# Fitting a minibinder to a mixed charged and nonpolar surface

A charged side chain gives up favorable contacts with water when it enters an interface, so it needs a suitable partner there. This site on an antibiotic biosynthesis monooxygenase from Actinomycetes sets arginines close to acidic residues, among aromatic rings, alanines and exposed backbone. The 71-residue helical minibinder has to match that pattern in both charge and shape. All structures and binding outcomes here are computed estimates, not measurements.

Target sequence: MFTVIVTLDVIPDRIDEFLDGLHRNARATLADEPGCLRFDVHRVADAPGRFMLYELYASERAFYDEHRAAPHYAAWRAVADRCVVPGSHVNTFATPAFPEDIPENAPRTDGNA

Starting binder: VSPEERQAREAYRRRKAEALALLLEAKRRGIVLSELARRLERAGLTEHAETLYVVAREYIARGGSYQFHAR

The two are predicted to dock like this:
């Protein structure tokens, strides 16, 4: 498994456009990529232009070879390139310390209610 | 357009041109797209790595060829 933590800042008057495009990308990623296990978007507390993404892939190849090559990724880049403050996008790569505790396709019951 | 939006558009145009130059150099060296992206991430060029796949698709749409990942 391969973890990507994303942080980024959004141009203030572009937040609605950013979130609309990111929501479409998150939904397409989960729907069309069998190698994407989680794609969660978070508002950073007390920082109303800053967002954090938690992404989990079955492998590093699922991220670099499949996610980034997907058509919905290219569409998302067009939105991000208008909305994200240049230089603010940071990726942190990791692996789960307890991969046995991560269900492969378990839905979030409280997040989907 | 606001000054912030104008600056972001210019940064994007410059990043696309730089990513295309990196793509073409990597193609001459036989470096697949995913390996180039990993090298850019390690070099702190995250936004270029993000843009790289967009410019590769545009390059292919114009009749170019590029190998995205190892067999």
């Amino acid at each position: 498994m391969f973890t990507v933590i994303v942080t980024l800042d959004v141009i203030p008057d572009r937040i609605d456009e950013f979130l609309d495009g990111l929501h479409r990308n998150a939904r397409a990623t989960l729907a069309d990529e069998p190698g994407c296990l989680r794609f969660d978007v978070h508002r950073v507390a007390d920082a109303p232009g800053r967002f954090m993404l938690y992404e989990l892939y079955a492998s590093e190849r699922a991220f670099y070879d499949e996610h980034r090559a997907a058509p919905h990724y290219a569409a998302w880049r067009a939105v991000a390139d208008r909305c994200v403050v240049p230089g603010s996008h940071v990726n942190t790569f990791a692996t789960p310390a307890f991969p046995e505790d991560i269900p492969e396709n378990a839905p979030r019951t409280d997040g989907n209610a | 357009v606001s000054p912030e939006e104008r600056q972001a558009r210019e940064a994007y145009r410059r990043r696309k041109a730089e990513a295309l130059a990196l793509l073409l150099e990597a193609k001459r060296r036989g470096i697949v797209l995913s390996e180039l992206a990993r090298r850019l991430e390690r070099a702190g060029l995250t936004e270029h790595a993000e843009t790289l796949y967009v410019v590769a698709r545009e390059y292919i749409a114009r009749g170019g060829s590029y190998q995205f990942h190892a067999r």

Each step applies one or more swaps to the running best, which is initially the starting binder. Swaps always refer to binder positions.

## Helices 2 and 3 at the polar center

Step 1 is E50R, in helix 3. The glutamate forms salt bridges with target R68 and R77, hydrogen-bonds to target Y73 and N91, and rests against target H89. For E50R, predicted binding is far lower. The variant cannot be placed reliably on the target, plausibly because a positive charge now faces the arginines that the acid paired with. E50 stays.

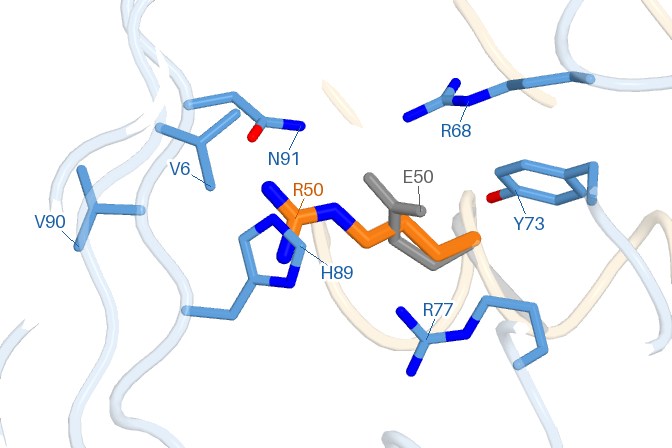
E50R is laid onto the earlier design's pose, with the old side chain gray, the new one orange, and target residues including R68, Y73, R77 and N91 blue. Each close-up shows one of several predicted models, with close polar atoms joined by dashes; the text goes by what most predictions agree on, which may be fewer bonds.

Step 2 is E47M, a turn earlier. This glutamate hydrogen-bonds to the backbone of target G87 and lies against target H89. The swap is predicted to be unfavorable for binding. No dependable binding geometry emerges, but methionine may be a poor substitute because it lacks the carboxylate that holds this loop. E47 is kept.

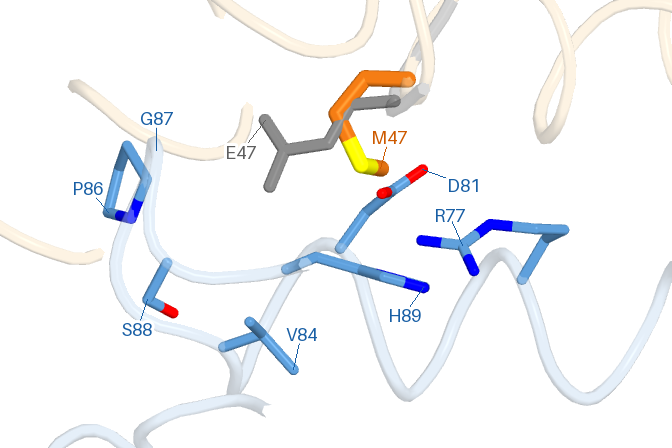
E47M is shown with target R77, G87 and H89.

Step 3 is E41D, in helix 2, where the glutamate pairs with target R68, hydrogen-bonds to target N91 and touches target F93. The variant is expected to gain affinity. Aspartate keeps the target R68 and F93 contacts, and trades the N91 bond for hydrogen bonding and packing with target Y64. The shorter acid may simply fit this spacing better. E41D joins the running best.

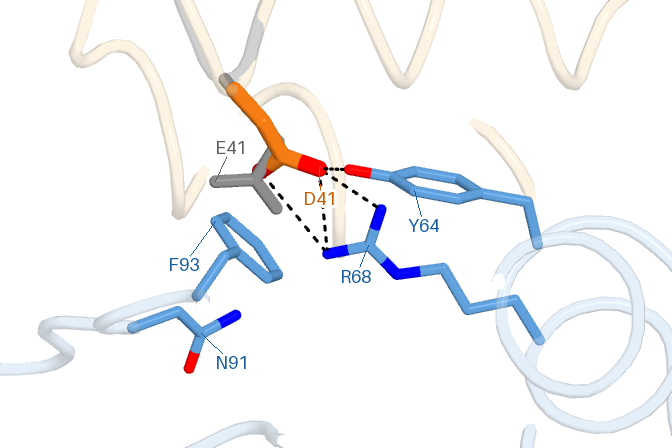
E41D is shown with target Y64, R68, N91 and F93.

## Helix 3 and the trailing loop

Step 4 is T51Q, at a helix 3 threonine with no consistent target contact. With T51Q in place, the modelled target is engaged better than by the running best. Glutamine hydrogen-bonds to target D81, so its extra reach probably helps. Elsewhere, binder Y12 gains contact with target P86, while binder R15 loses both its salt bridge to target D81 and its repulsive approach to target R77. T51Q is carried forward.

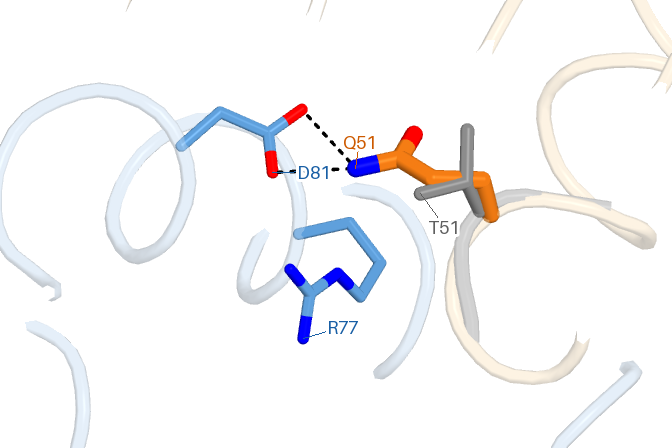
T51Q is shown with target R77 and D81.

Step 5 is H69F, in the binder's trailing loop, where histidine leans on target D65. The affinity prediction comes back about flat. Phenylalanine keeps that contact and adds target A69, while binder S34 loses touch with target Y64. These small changes may offset each other, and H69 remains.

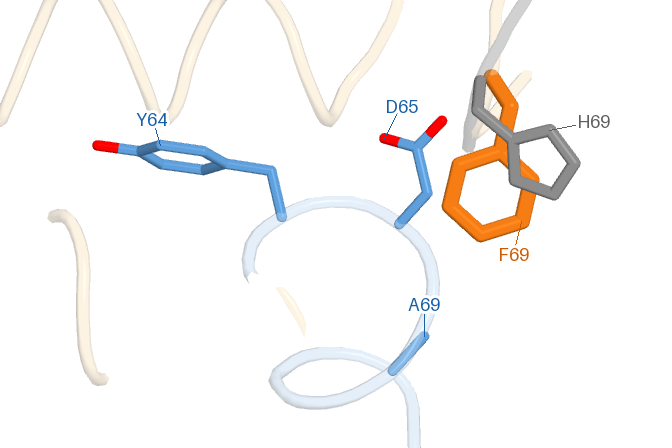
H69F is shown with target Y64, D65 and A69.

Step 6 is Q51D, replacing the glutamine that bonds to target D81. In a word, the predicted effect is neutral. Aspartate forms a salt bridge with target R77 but sits near the like charge of target D81, which pairs again with binder R15. Attraction and repulsion plausibly balance, and the running best keeps Q51.

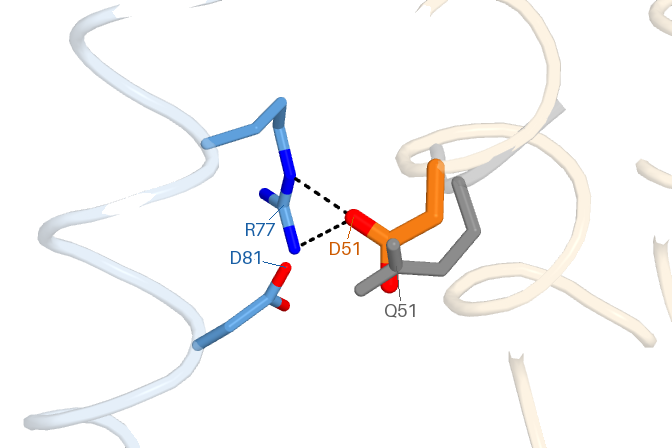
Q51D is shown with target R77 and D81.

Step 7 is R57W, farther along helix 3. The arginine lies against target A69 and hydrogen-bonds to its backbone. For R57W, computed binding is lower. Tryptophan only grazes that alanine, suggesting that a rigid ring cannot reproduce arginine's flexible reach to the backbone. R57 is retained.

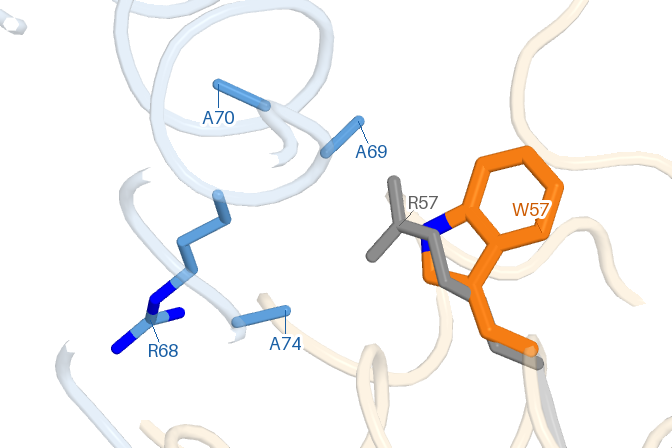
R57W is shown with target R68, A69, A70 and A74.

Step 8 combines T46S and Q51S in helix 3. The threonine contacts target H89 and N91, and the glutamine bonds to target D81. The pair is predicted to be unfavorable for binding. Binder S46 keeps only target N91, and binder S51 finds no lasting partner. Both side chains may be too small, though their effects cannot be separated. Neither is kept.

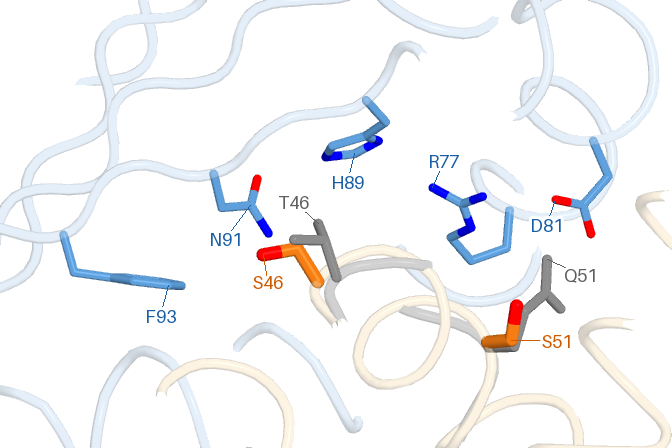
T46S and Q51S are shown with target D81, H89 and N91.

Step 9 pairs E50K with F68I. The glutamate ties together target R68, R77, Y73 and N91, while the loop phenylalanine rests on target A69. This variant is expected to lose a great deal of affinity, and its position on the target is uncertain. Charge reversal is the likely cause, given E50R, but F68I could also contribute. The running best is unchanged.

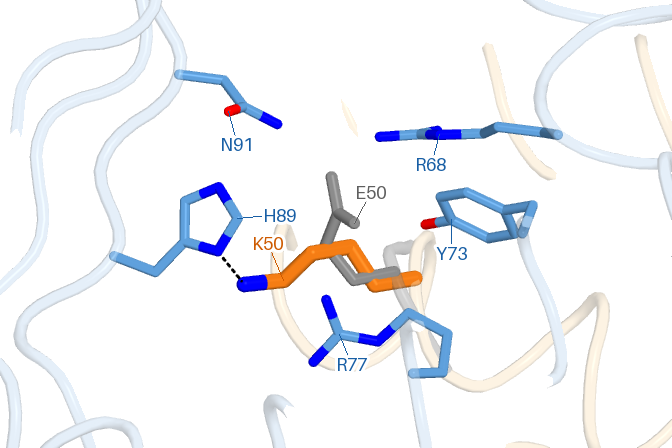
E50K is shown with target R68, Y73, R77, H89 and N91.

## Helix 1 and the target's loops

Step 10 is A8S, at a helix 1 alanine that sits against target P86. With A8S in place, predicted engagement is worse than for the running best. Serine merely brushes target I11, D81 and R82, and both it and binder Y12 lose contact with the proline. A methyl group probably suits that nonpolar ring better than a side chain bearing a hydroxyl. A8 stays.

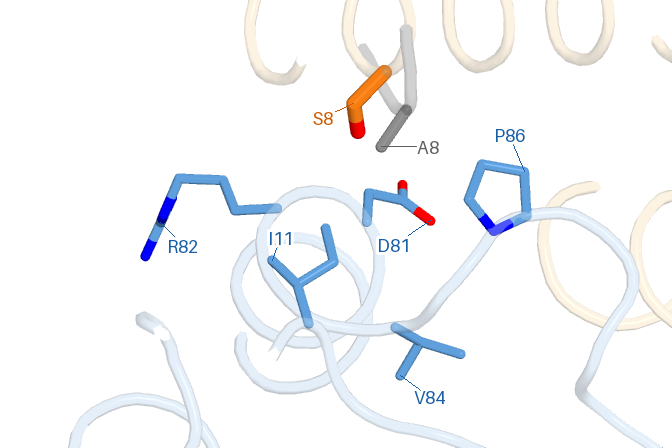
A8S is shown with target I11, D81, R82 and P86.

Step 11 combines E5N in helix 1 with V54Y in helix 3. The glutamate forms a salt bridge with target R14, and the valine nestles against target A74 and R77. The affinity prediction drops sharply. Asparagine hydrogen-bonds to target D13 and R14, while tyrosine keeps target A74 but loses R77. The ring may be too bulky, although neither swap can be blamed alone. Both are set aside.

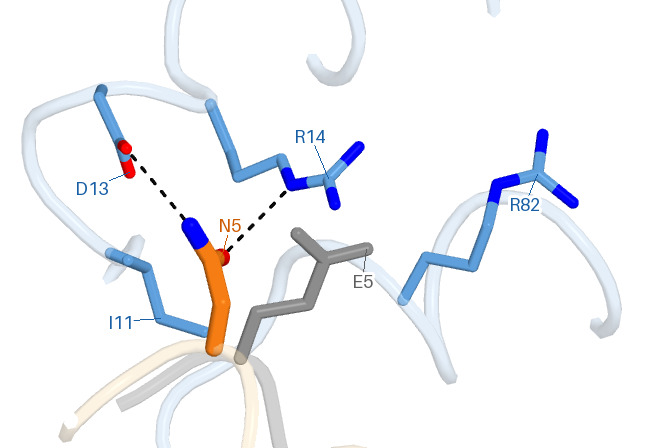
E5N is shown with target I11, D13, R14 and R82.

Step 12 combines E5Q and A11W in helix 1, where the glutamate pairs with target R14 and the alanine touches target P86. In a word, the prediction is better. Glutamine still contacts target R14, without the salt bridge, and tryptophan spreads over target P86 and G87. Binder E47 trades its bond to target G87 for a salt bridge with target R77, close to the like charge of target D81. Broader loop coverage may help, but this step alone cannot assign credit. Both swaps enter the running best.

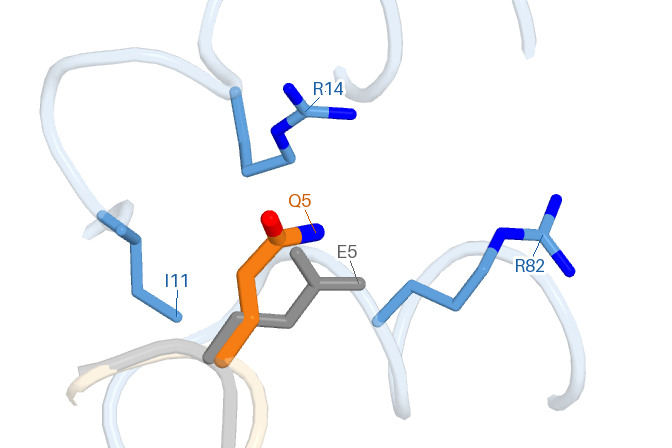
E5Q is shown with target I11, R14 and R82.

Step 13 is W11A, replacing the ring over target P86 and G87 while leaving binder Q5 in place. For W11A, modelled binding is much lower. Alanine reaches only the proline, binder Y12 loses a hydrogen bond to the backbone of target V84, and binder E47 returns from target R77 to G87. This isolates the tryptophan's contribution: its broad face probably covers the loop and helps position neighboring contacts. W11 is kept.

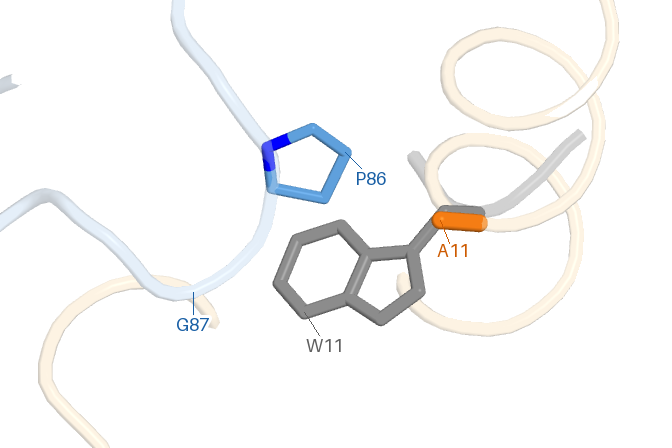
W11A is shown with target P86 and G87.

## The flanks along helices 1 and 2

Step 14 is R42P, at a helix 2 arginine that only skims target E60. The swap is predicted to be strongly unfavorable for binding. Proline makes no persistent target contact, and neighboring binder D41 loses its hydrogen bond and packing with target Y64. Lacking a backbone amide hydrogen, proline probably distorts the helix that presents D41. R42 remains.

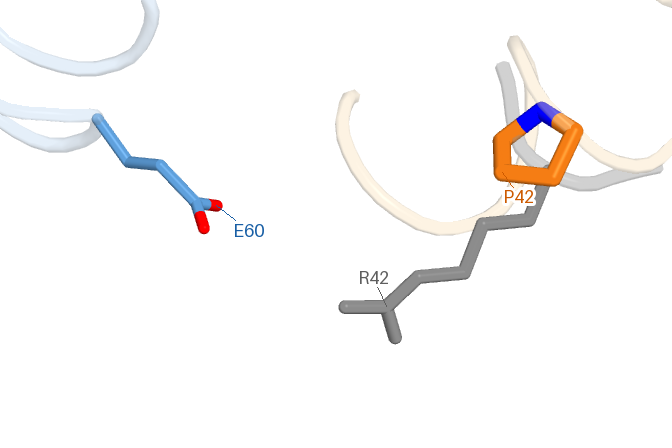
R42P is shown with target E60.

Step 15 is Q5L, at the helix 1 glutamine lying against target R14. The variant is expected to keep roughly the affinity of the running best. Leucine touches both that arginine and target I11, which suggests that contact here does not require a polar group. With no clear gain, Q5 stays.

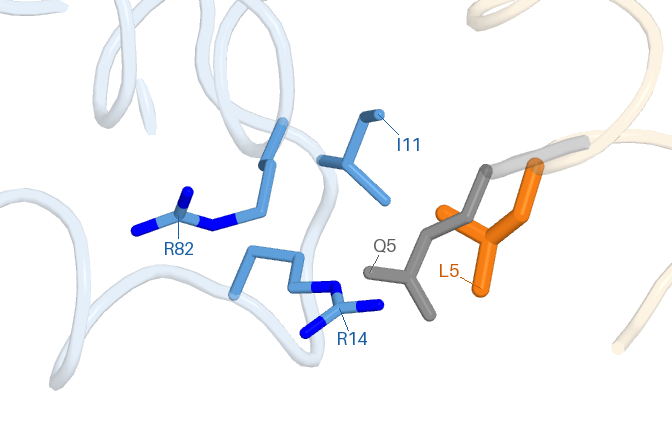
Q5L is shown with target I11, R14 and R82.

Step 16 is R38K, in helix 2. The arginine forms a salt bridge with target E60 and lies along target Y64. With R38K in place, the target is predicted to be engaged about as well as by the running best. Lysine preserves both interactions, although binder F68 loses contact with target A69. Either long, positive side chain seems to serve, and R38 is retained.

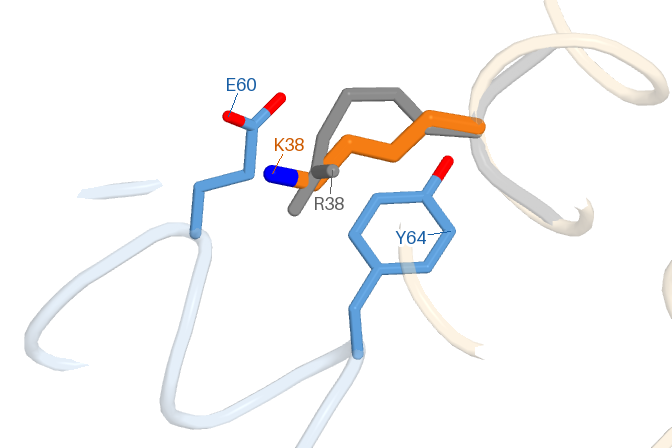
R38K is shown with target E60 and Y64.

## The whole interface

The best design overall is the step 12 variant, carrying E5Q, A11W, E41D and T51Q. It ranks far above the start in predicted binding, and its interface is modelled with confidence.

Final sequence: VSPEQRQAREWYRRRKAEALALLLEAKRRGIVLSELARRLDRAGLTEHAEQLYVVAREYIARGGSYQFHAR

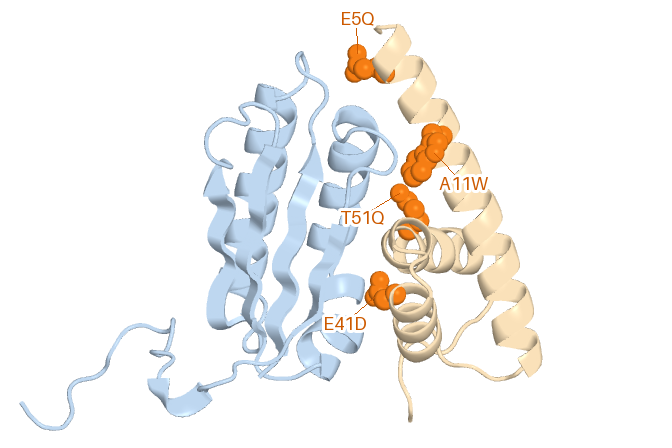
The final complex shows the target in pale blue and the binder in pale orange, with side chains that differ from the start as orange spheres.

The predictions favor an acidic center facing the target's arginines: glutamate at binder position 50 between target R68 and R77, and the shorter aspartate at 41 beside target R68 and Y64. Around these, they prefer glutamate to methionine at binder position 47, arginine to tryptophan at 57, and a polar side chain at 51 that reaches a partner, as glutamine and aspartate both do. Over target P86, they favor alanine at binder position 8 and a broad tryptophan at 11.

The binder's edges appear more tolerant, accepting glutamine or leucine at 5, arginine or lysine at 38, and histidine or phenylalanine at 69. The predictions argue most clearly against a positive charge at 50, proline at 42 and removing the ring at 11. Serines at 46 and 51, and asparagine at 5 with tyrosine at 54, are also disfavored, though only as the pairs in which they were tried.